Client: My target is the regulatory protein RecX from an unclassified Xanthomonadales, possibly just one domain of it: MVSTATAGMWQTPPMVRTPPPPSSPRDRAIGLLARREQSQRELQRKLIAKGVTADAAKATVEQLAQARLQSDPRFAGMIVRKRSQDGYGPLRIRMELHSHGISTEQIELALAAEAVDWQQLAQRLYQRKFADQPASSFKERAKRANWLAQRGFPSELASRLAHLLGDD

My starting design is this 64-residue minibinder: MSEKEELEEIIEELDGIIWKLIKIAEKLAEKGDEESERKYRETLKILKHVHRLLDYVREEKAKA

A model of the two together, with the target as the first chain:
């Protein structure tokens, strides 16, 4: 029996400050998931960084995915919402989700489910960034189109918003 | 290798090409001379075509 020694003026509540758990990979992974959604790849990497072997990290994350405590679909949805709110377009979001090992099929499902209006988002971003600065030169219009393209908006949309596509 | 896997690789390659073309367009816009402006407009036409091809490949993967 481990006695609880009352140490002076600092005593943590039992439900918040338990002794460190055994170093089980599952308990560590659940702690990480309690903070936010995480991809399988990201969760594995974090467990390995905490000293878990690669095989144990993979097995643990697969078990948590089967139990639906971890979900690449939920992670992808969170990323789509957060990055679009941060003003990023679908090309950037696809690239980020792909770097997490999320399949093209799951990426497209997440984009469809969130149903972001990319044209409206890009238009609002353009107005917020450039509204009080007219762009009379080709160089300035191209700079603006490239700014939107680098944020991950389709190049045709970016060019249209920056008034680069003419009717020639 | 399955058709889905081949199409997935193509999607990844086309995504990479788009980013490279965006970088080329950025450099051409920075130069700003008449020749670079013409090349920039050609690069935009290429980007438009690559985006269309990428959409087509995604549709084919969904059917496979």
């Amino acid at each position: 029996m481990v006695s609880t020694a009352t140490a002076g003026m600092w005593q943590t509540p039992p439900m918040v400050r338990t002794p460190p758990p055994p170093s089980s990979p599952r308990d560590r992974a659940i702690g990480l998931l309690a903070r936010r959604e995480q991809s399988q790849r990201e969760l594995q990497r974090k467990l390995i960084a905490k000293g878990v072997t690669a095989d144990a990290a993979k097995a643990t994350v697969e078990q948590l995915a089967q139990a639906r405590l971890q979900s690449d679909p939920r992670f992808a949805g969170m990323i789509v919402r957060k990055r679009s709110q941060d003003g990023y377009g679908p090309l950037r979001i696809r690239m980020e989700l792909h770097s997490h090992g999320i399949s093209t099929e799951q990426i497209e499902l997440a984009l469809a489910a969130e149903a972001v209006d990319w044209q409206q988002l890009a238009q609002r971003l353009y107005q917020r960034k450039f509204a009080d600065q007219p762009a009379s030169s080709f160089k300035e219009r191209a700079k603006r189109a490239n700014w939107l393209a680098q944020r991950g908006f389709p190049s045709e949309l970016a060019s249209r918003l920056a008034h680069l596509l003419g009717d020639d | 290798m399955s058709e889905k896997e081949e199409l997935e690789e193509i999607i990844e390659e086309l995504d990479g090409i788009i980013w490279k073309l965006i970088k080329i367009a950025e450099k051409l816009a920075e130069k700003g001379d008449e020749e670079s402006e013409r090349k920039y407009r050609e690069t935009l036409k290429i980007l438009k075509h690559v985006h269309r091809l990428l959409d087509y490949v995604r549709e084919e993967k969904a059917k496979a």

How does it sit?

Consultant: It lays two helices against RecX. On the first, Ile11 meets the target's Thr104, Trp19 rests on Leu91, Arg92, Met95 and Gln150, and Glu26 hydrogen-bonds to Gln150. On the second, Tyr40 lies against the target's Phe138, His51 reaches Ser155, and Lys48 and Arg58 form salt bridges with Glu156 and Glu108.

These structures and all the outcomes are model predictions, untested by experiment. Each step is compared with the reference, the best design so far.

Client: What's the likely effect of E26I?

Consultant: Likely a loss in binding. Glu26 hydrogen-bonds to the target's Gln150, which an isoleucine side chain cannot do. The variant has no reliable pose, so that explanation is an inference. The starting design remains the reference.

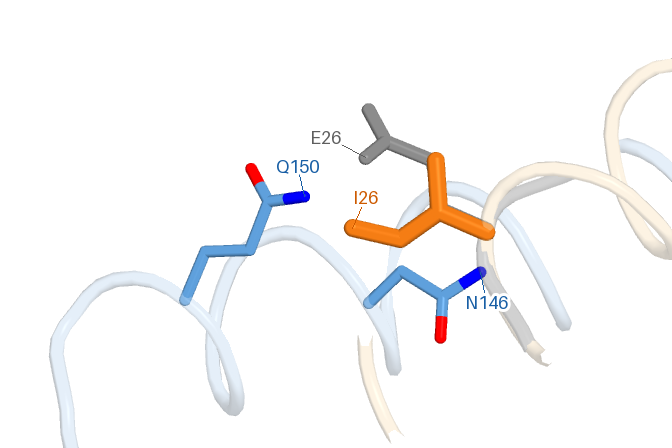
E26I overlaid on the reference pose near target Asn146 and Gln150, with the old side chain gray, the new one orange and target residues blue. Dashes in these pictures mark polar contacts in a single prediction; some don't hold up in repeat predictions, and the text doesn't count them.

Client: Up, down or flat: how do L47N and H51E together affect binding?

Consultant: Up, by prediction. On the second helix, Asn47 adds a hydrogen bond to the target's Ser155, where leucine only packed. Glu51 keeps histidine's bond to that serine's backbone and adds one to its side chain, while the binder's Arg52 gains a salt bridge with Glu156. Polar partners seem to suit the serine, though the credit can't be divided here. Both mutations enter the reference.

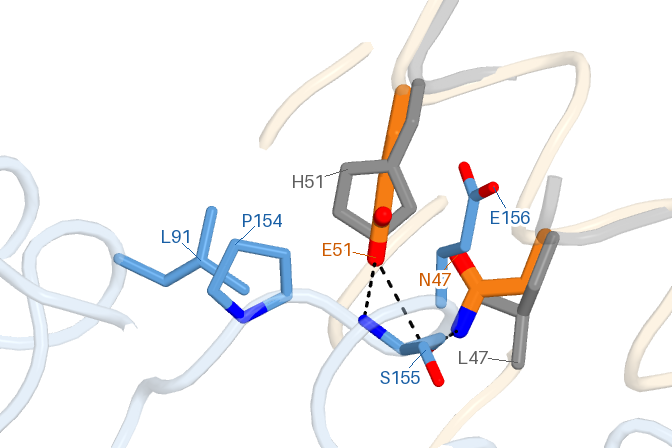
L47N and H51E beside target Leu91, Pro154, Ser155 and Glu156.

Client: I'm tempted to drop E8R with E30K from the panel. Would I miss a better binder?

Consultant: No, drop it; predicted binding declines sharply, and no convincing pose emerges. In the reference, these first-helix glutamates only graze the target's Thr104 and Lys139. Reversing both charges may cause repulsion, perhaps near Lys139, but neither mutation can be singled out.

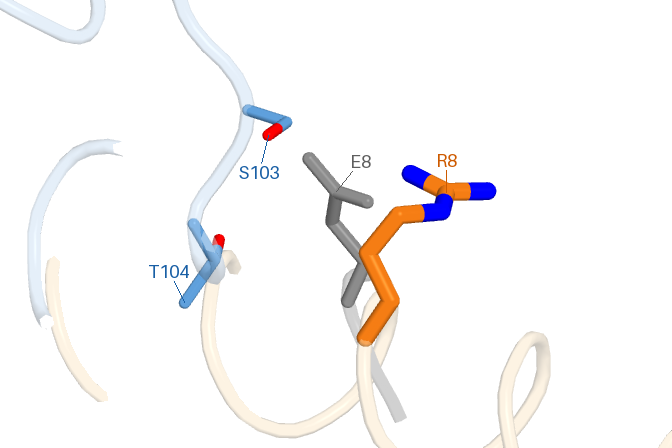
E8R near target Ser103 and Thr104.

Client: Can I order L44Y without worrying about losing binding?

Consultant: No, binding likely drops a long way. Leu44, midway along the second helix, packs against the target's Ser159. The tyrosine variant finds no dependable pose, plausibly because its ring is too large for the space.

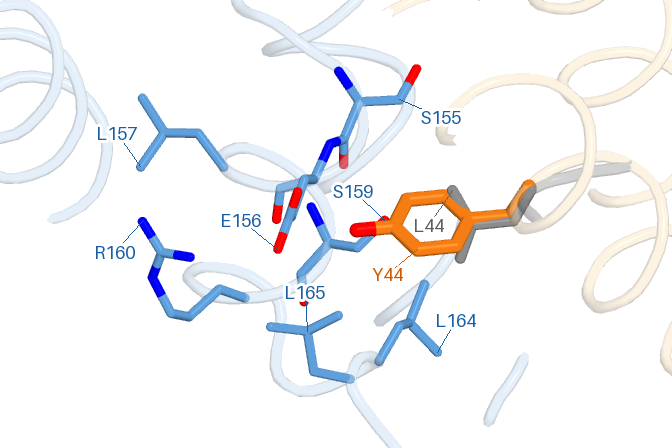
L44Y overlaid on the reference pose near target Ser155, Ser159 and Leu164.

Client: What's the likely effect of L44G?

Consultant: Likely a large loss, again without a trustworthy pose. Glycine removes the side chain that meets the target's Ser159, but it also makes a helix more flexible, so the cost may lie in the binder's own structure.

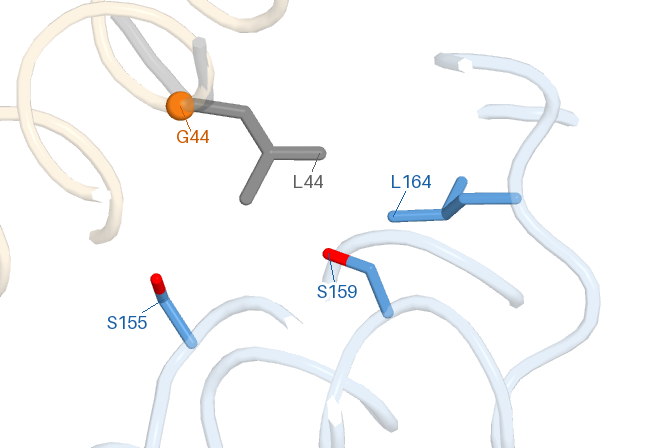
L44G near target Ser155, Ser159 and Leu164.

Client: Is A25I up, down or flat?

Consultant: Far down in the predictions. Ala25, on the first helix, just brushes the target's Asn146, and the variant has no settled pose. Isoleucine branches right beside the backbone, which may fit poorly here.

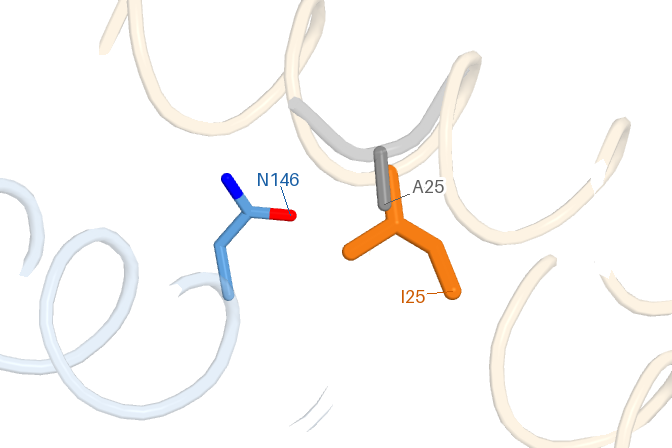
A25I beside target Asn146.

Client: Would dropping D15L mean missing a better binder?

Consultant: Yes, keep it; it is predicted to bind far better. Asp15, on the first helix, hardly reaches the target's His98, whereas leucine packs against Arg94, Met95 and His98. That patch probably welcomes a nonpolar group more than a charge that is costly to bury. The binder's Glu8 also gains hydrogen bonds to His98 and the Thr104 backbone, although Trp19 loses touch with Leu91. D15L joins the reference.

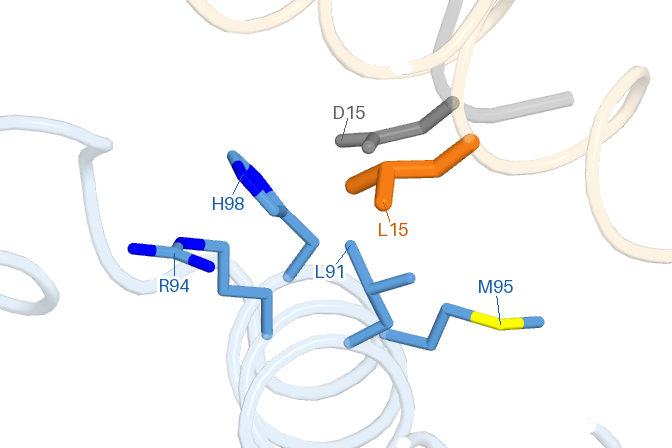
D15L among target Leu91, Arg94, Met95 and His98.

Client: Can I order E26Q with L44A without losing binding?

Consultant: Yes, binding should hold steady in the model. Gln26 keeps the hydrogen bond to the target's Gln150, suggesting that a charge is unnecessary there. Leu44 now only skims the target's Ser155 and Ser159, and alanine makes no lasting contact. Since alanine favors helices, this fits glycine's trouble being flexibility. The reference is unchanged.

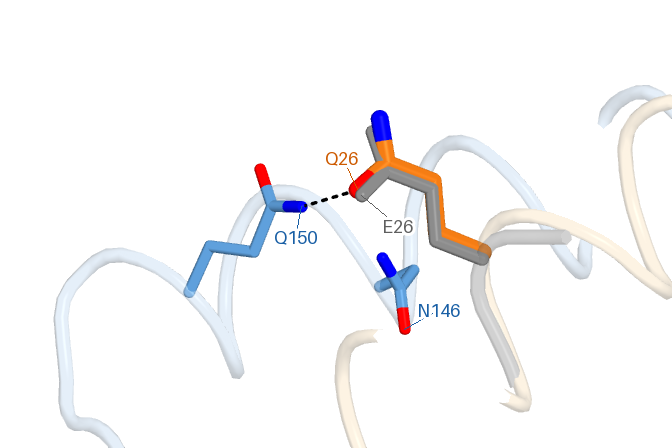
E26Q near target Asn146 and Gln150.

Client: What should I expect from E30Y?

Consultant: Likely a loss in binding. Tyr30 keeps the backbone hydrogen bond to the target's Lys139 and adds packing on Lys143. However, the binder's Ile22 and Tyr40 both lose hydrogen bonds to Asn146. The ring may shift the binder, giving up more than it gains.

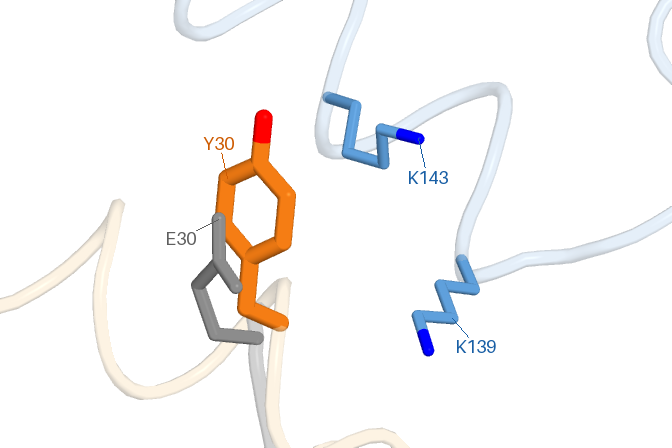
E30Y beside target Lys139 and Lys143.

Client: Up, down or flat for R58W?

Consultant: Flat, as predicted. Arg58, late in the second helix, forms a salt bridge with the target's Glu108 but sits near the like-charged Arg94. Tryptophan hydrogen-bonds to Glu108 and spreads over Arg94, His98, Thr104 and Ile107. Meanwhile the binder's Glu8 loses its hydrogen bonds to Thr104. Gains and losses appear to cancel, and the reference keeps arginine.

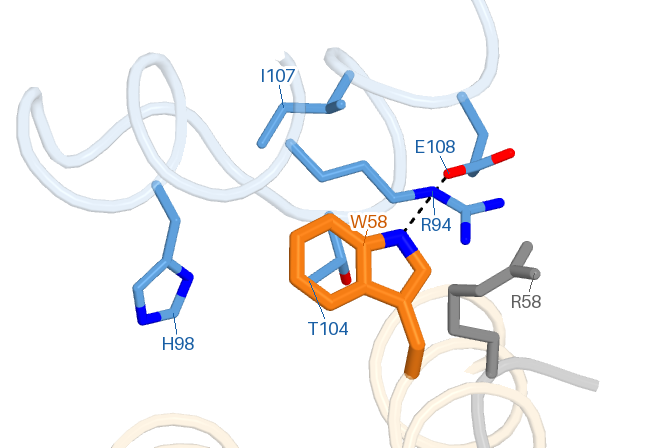
R58W among target Arg94, His98, Thr104, Ile107 and Glu108.

Client: If I leave out E26F with K61R, do I miss a better binder?

Consultant: No, leave it out; computed binding declines. Phe26 packs on the target's Asn146 but gives up the hydrogen bond to Gln150. Near the binder's end, Arg61 touches Thr104 in place of lysine's salt bridge with Glu105. Either lost polar interaction could be responsible.

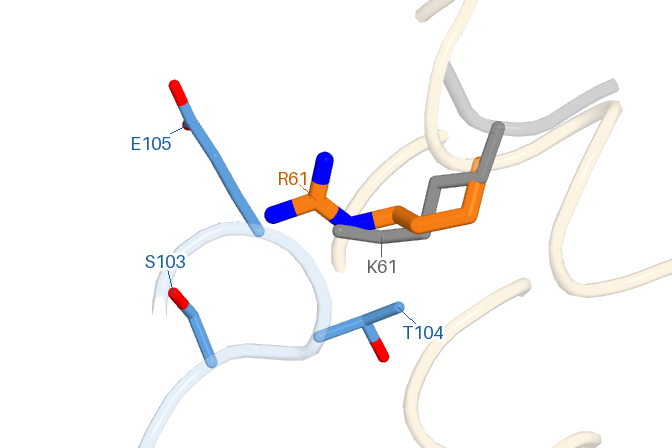
K61R near target Ser103, Thr104 and Glu105.

Client: Can I order E51L without worrying about binding?

Consultant: No, binding likely falls steeply. Glu51 hydrogen-bonds to both the backbone and side chain of the target's Ser155, and packs against Leu91 and Pro154. Leucine retains only the Leu91 contact, so nonpolar packing seems a poor substitute for that polar anchor.

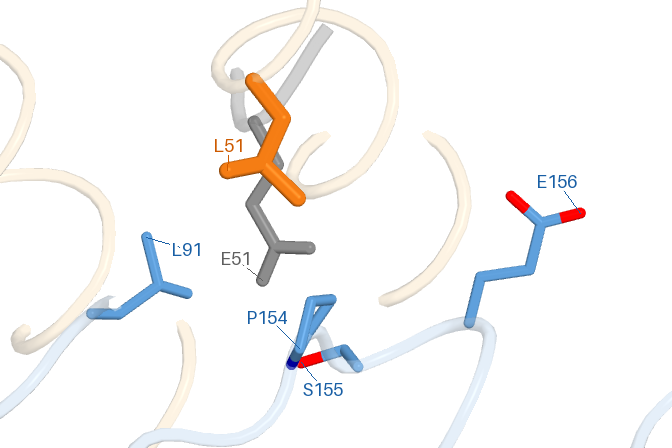
E51L beside target Leu91, Pro154, Ser155 and Glu156.

Client: What's the likely effect of R41P?

Consultant: Likely a large loss, with no credible pose. Arg41 rests on the target's Phe138, close to Arg141. Proline lacks the backbone hydrogen that a helix needs, so it probably distorts the second helix.

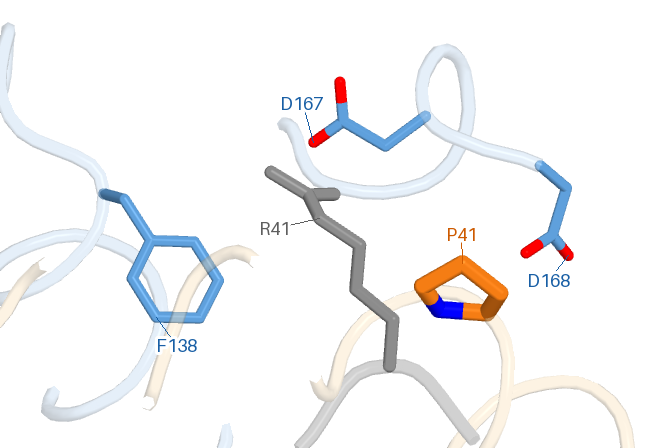
R41P overlaid on the reference pose near target Phe138, Asp167 and Asp168.

Client: Does E51Q send binding up, down or flat?

Consultant: Far down, according to the model. Gln51 keeps the hydrogen bonds to the target's Ser155 but loses the packing on Leu91, Pro154 and Ser155. As with leucine, the binder's Ile22 loses its backbone bond to Asn146, and Lys48 leaves Ser155. Hydrogen bonding alone seems insufficient; glutamate's charge may strengthen those bonds and seat the helix more closely.

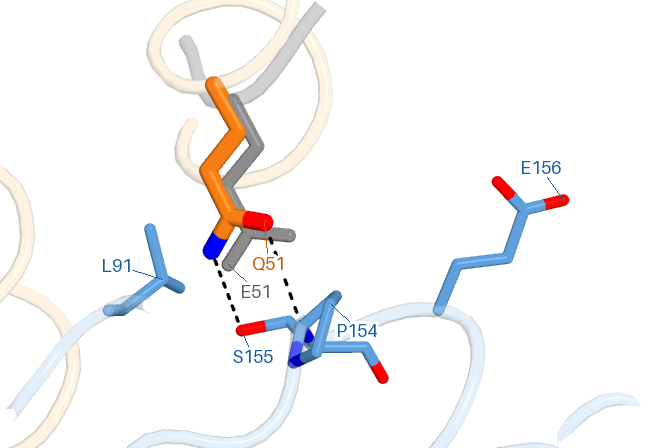
E51Q beside target Leu91, Pro154, Ser155 and Glu156.

Client: I'm tempted to drop W19F. Would I miss a better binder?

Consultant: Yes, keep it; predicted binding improves. Trp19 lies against the target's Arg92, Met95 and Gln150. Phenylalanine keeps Arg92 and Met95, leaves Gln150, and reaches Leu91 and Gly152. The smaller ring may settle more snugly, even though the binder's Leu15 loses contact with Met95. This becomes the reference.

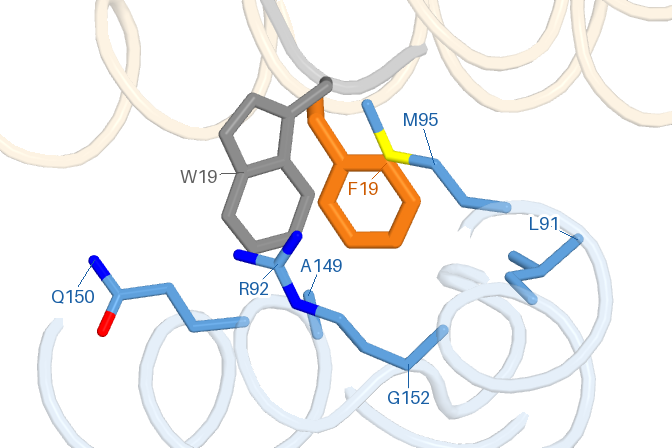
W19F among target Leu91, Arg92, Met95, Gln150 and Gly152.

Client: Can I order I11S with E37Q without losing binding?

Consultant: No, binding likely drops. Ile11, on the first helix, packs against the target's His98 and Thr104, which serine scarcely reaches. Gln37, on the second, rests on Phe138 just as glutamate does. The lost packing is the more plausible cause, though the mutations aren't separated.

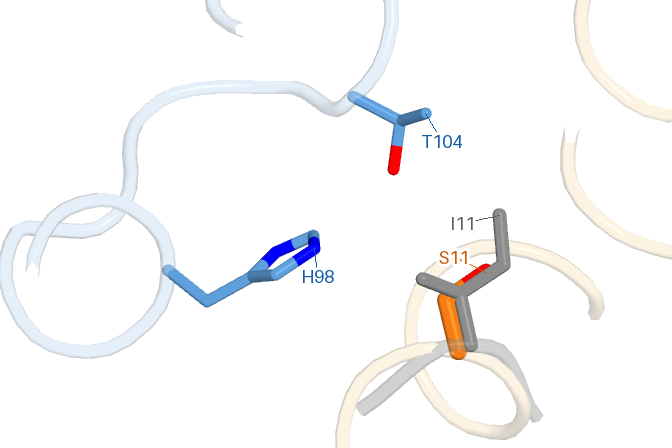
I11S near target His98 and Thr104.

Client: What's the likely effect of I22L with A25M?

Consultant: Likely no real change. Leu22 preserves isoleucine's packing on the target's Ala149 and Gln150 and its backbone bond to Asn146. Met25, like alanine, only brushes Asn146. Its tolerance here suggests that isoleucine's problem at position 25 is branching more than size. The reference stands.

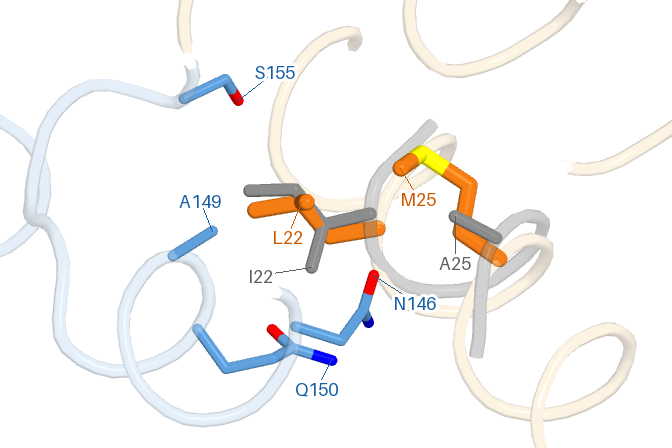
I22L and A25M near target Asn146, Ala149, Gln150 and Ser155.

Client: Up, down or flat for R41L?

Consultant: Flat in the predictions, so it isn't carried forward. Leucine keeps the packing on the target's Phe138 and removes the positive charge near Arg141, while the binder's Tyr40 gains a hydrogen bond to the Ala142 backbone. That charge apparently matters little, which supports reading proline's effect as damage to the helix.

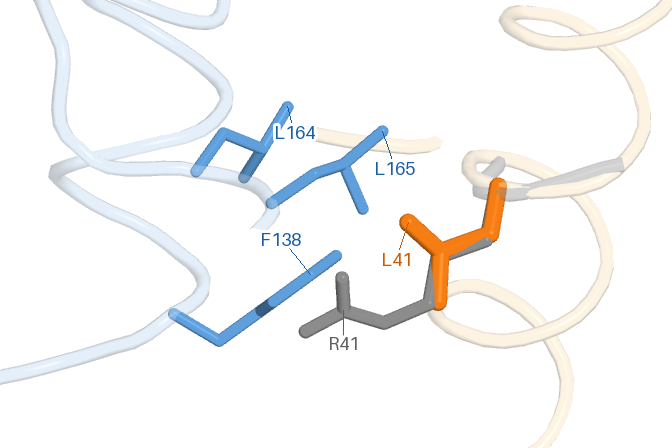
R41L near target Phe138, Leu164 and Leu165.

Client: Which design comes out best overall?

Consultant: The one carrying D15L, W19F, L47N and H51E. It has a confidently modelled interface and is predicted to bind far better than the start. Its sequence is: MSEKEELEEIIEELLGIIFKLIKIAEKLAEKGDEESERKYRETLKINKHVERLLDYVREEKAKA

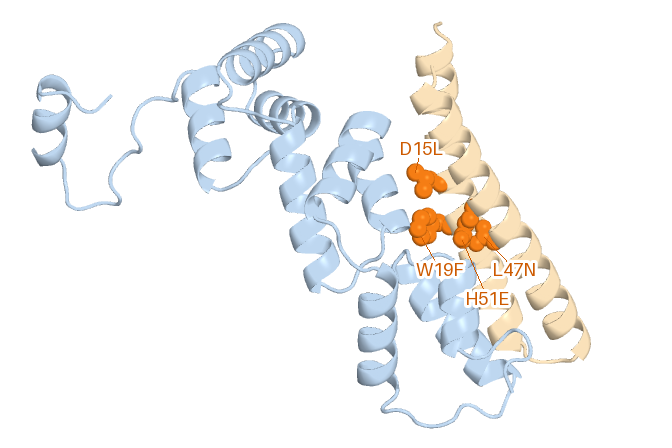
The final complex, with the target pale blue, the binder pale orange and side chains that differ from the start as orange spheres.

Client: So what does this target want from a binder?

Consultant: The predictions favor nonpolar side chains along the first helix: leucine at 15 against the target's Arg94 and His98, phenylalanine at 19 against Leu91, Arg92 and Met95, and probably isoleucine at 11 against His98 and Thr104. Isoleucine or leucine serves at 22, and position 26 appears to need a hydrogen-bonding partner for Gln150, either glutamate or glutamine.

On the second helix, they favor glutamate at 51 to engage the target's Ser155; neither glutamine nor leucine replaces it. Asn47 bonds to the same serine, though its separate worth is unknown. Tyr40 and the salt bridges from Lys48 and Arg58 complete the modelled interface, but 58 also accepts tryptophan, and 41 accepts leucine.

They disfavor proline at 41, glycine or tyrosine at 44, isoleucine at 25, tyrosine at 30, and making 8 and 30 positive together. Extra contact from a large ring does not by itself improve predicted binding.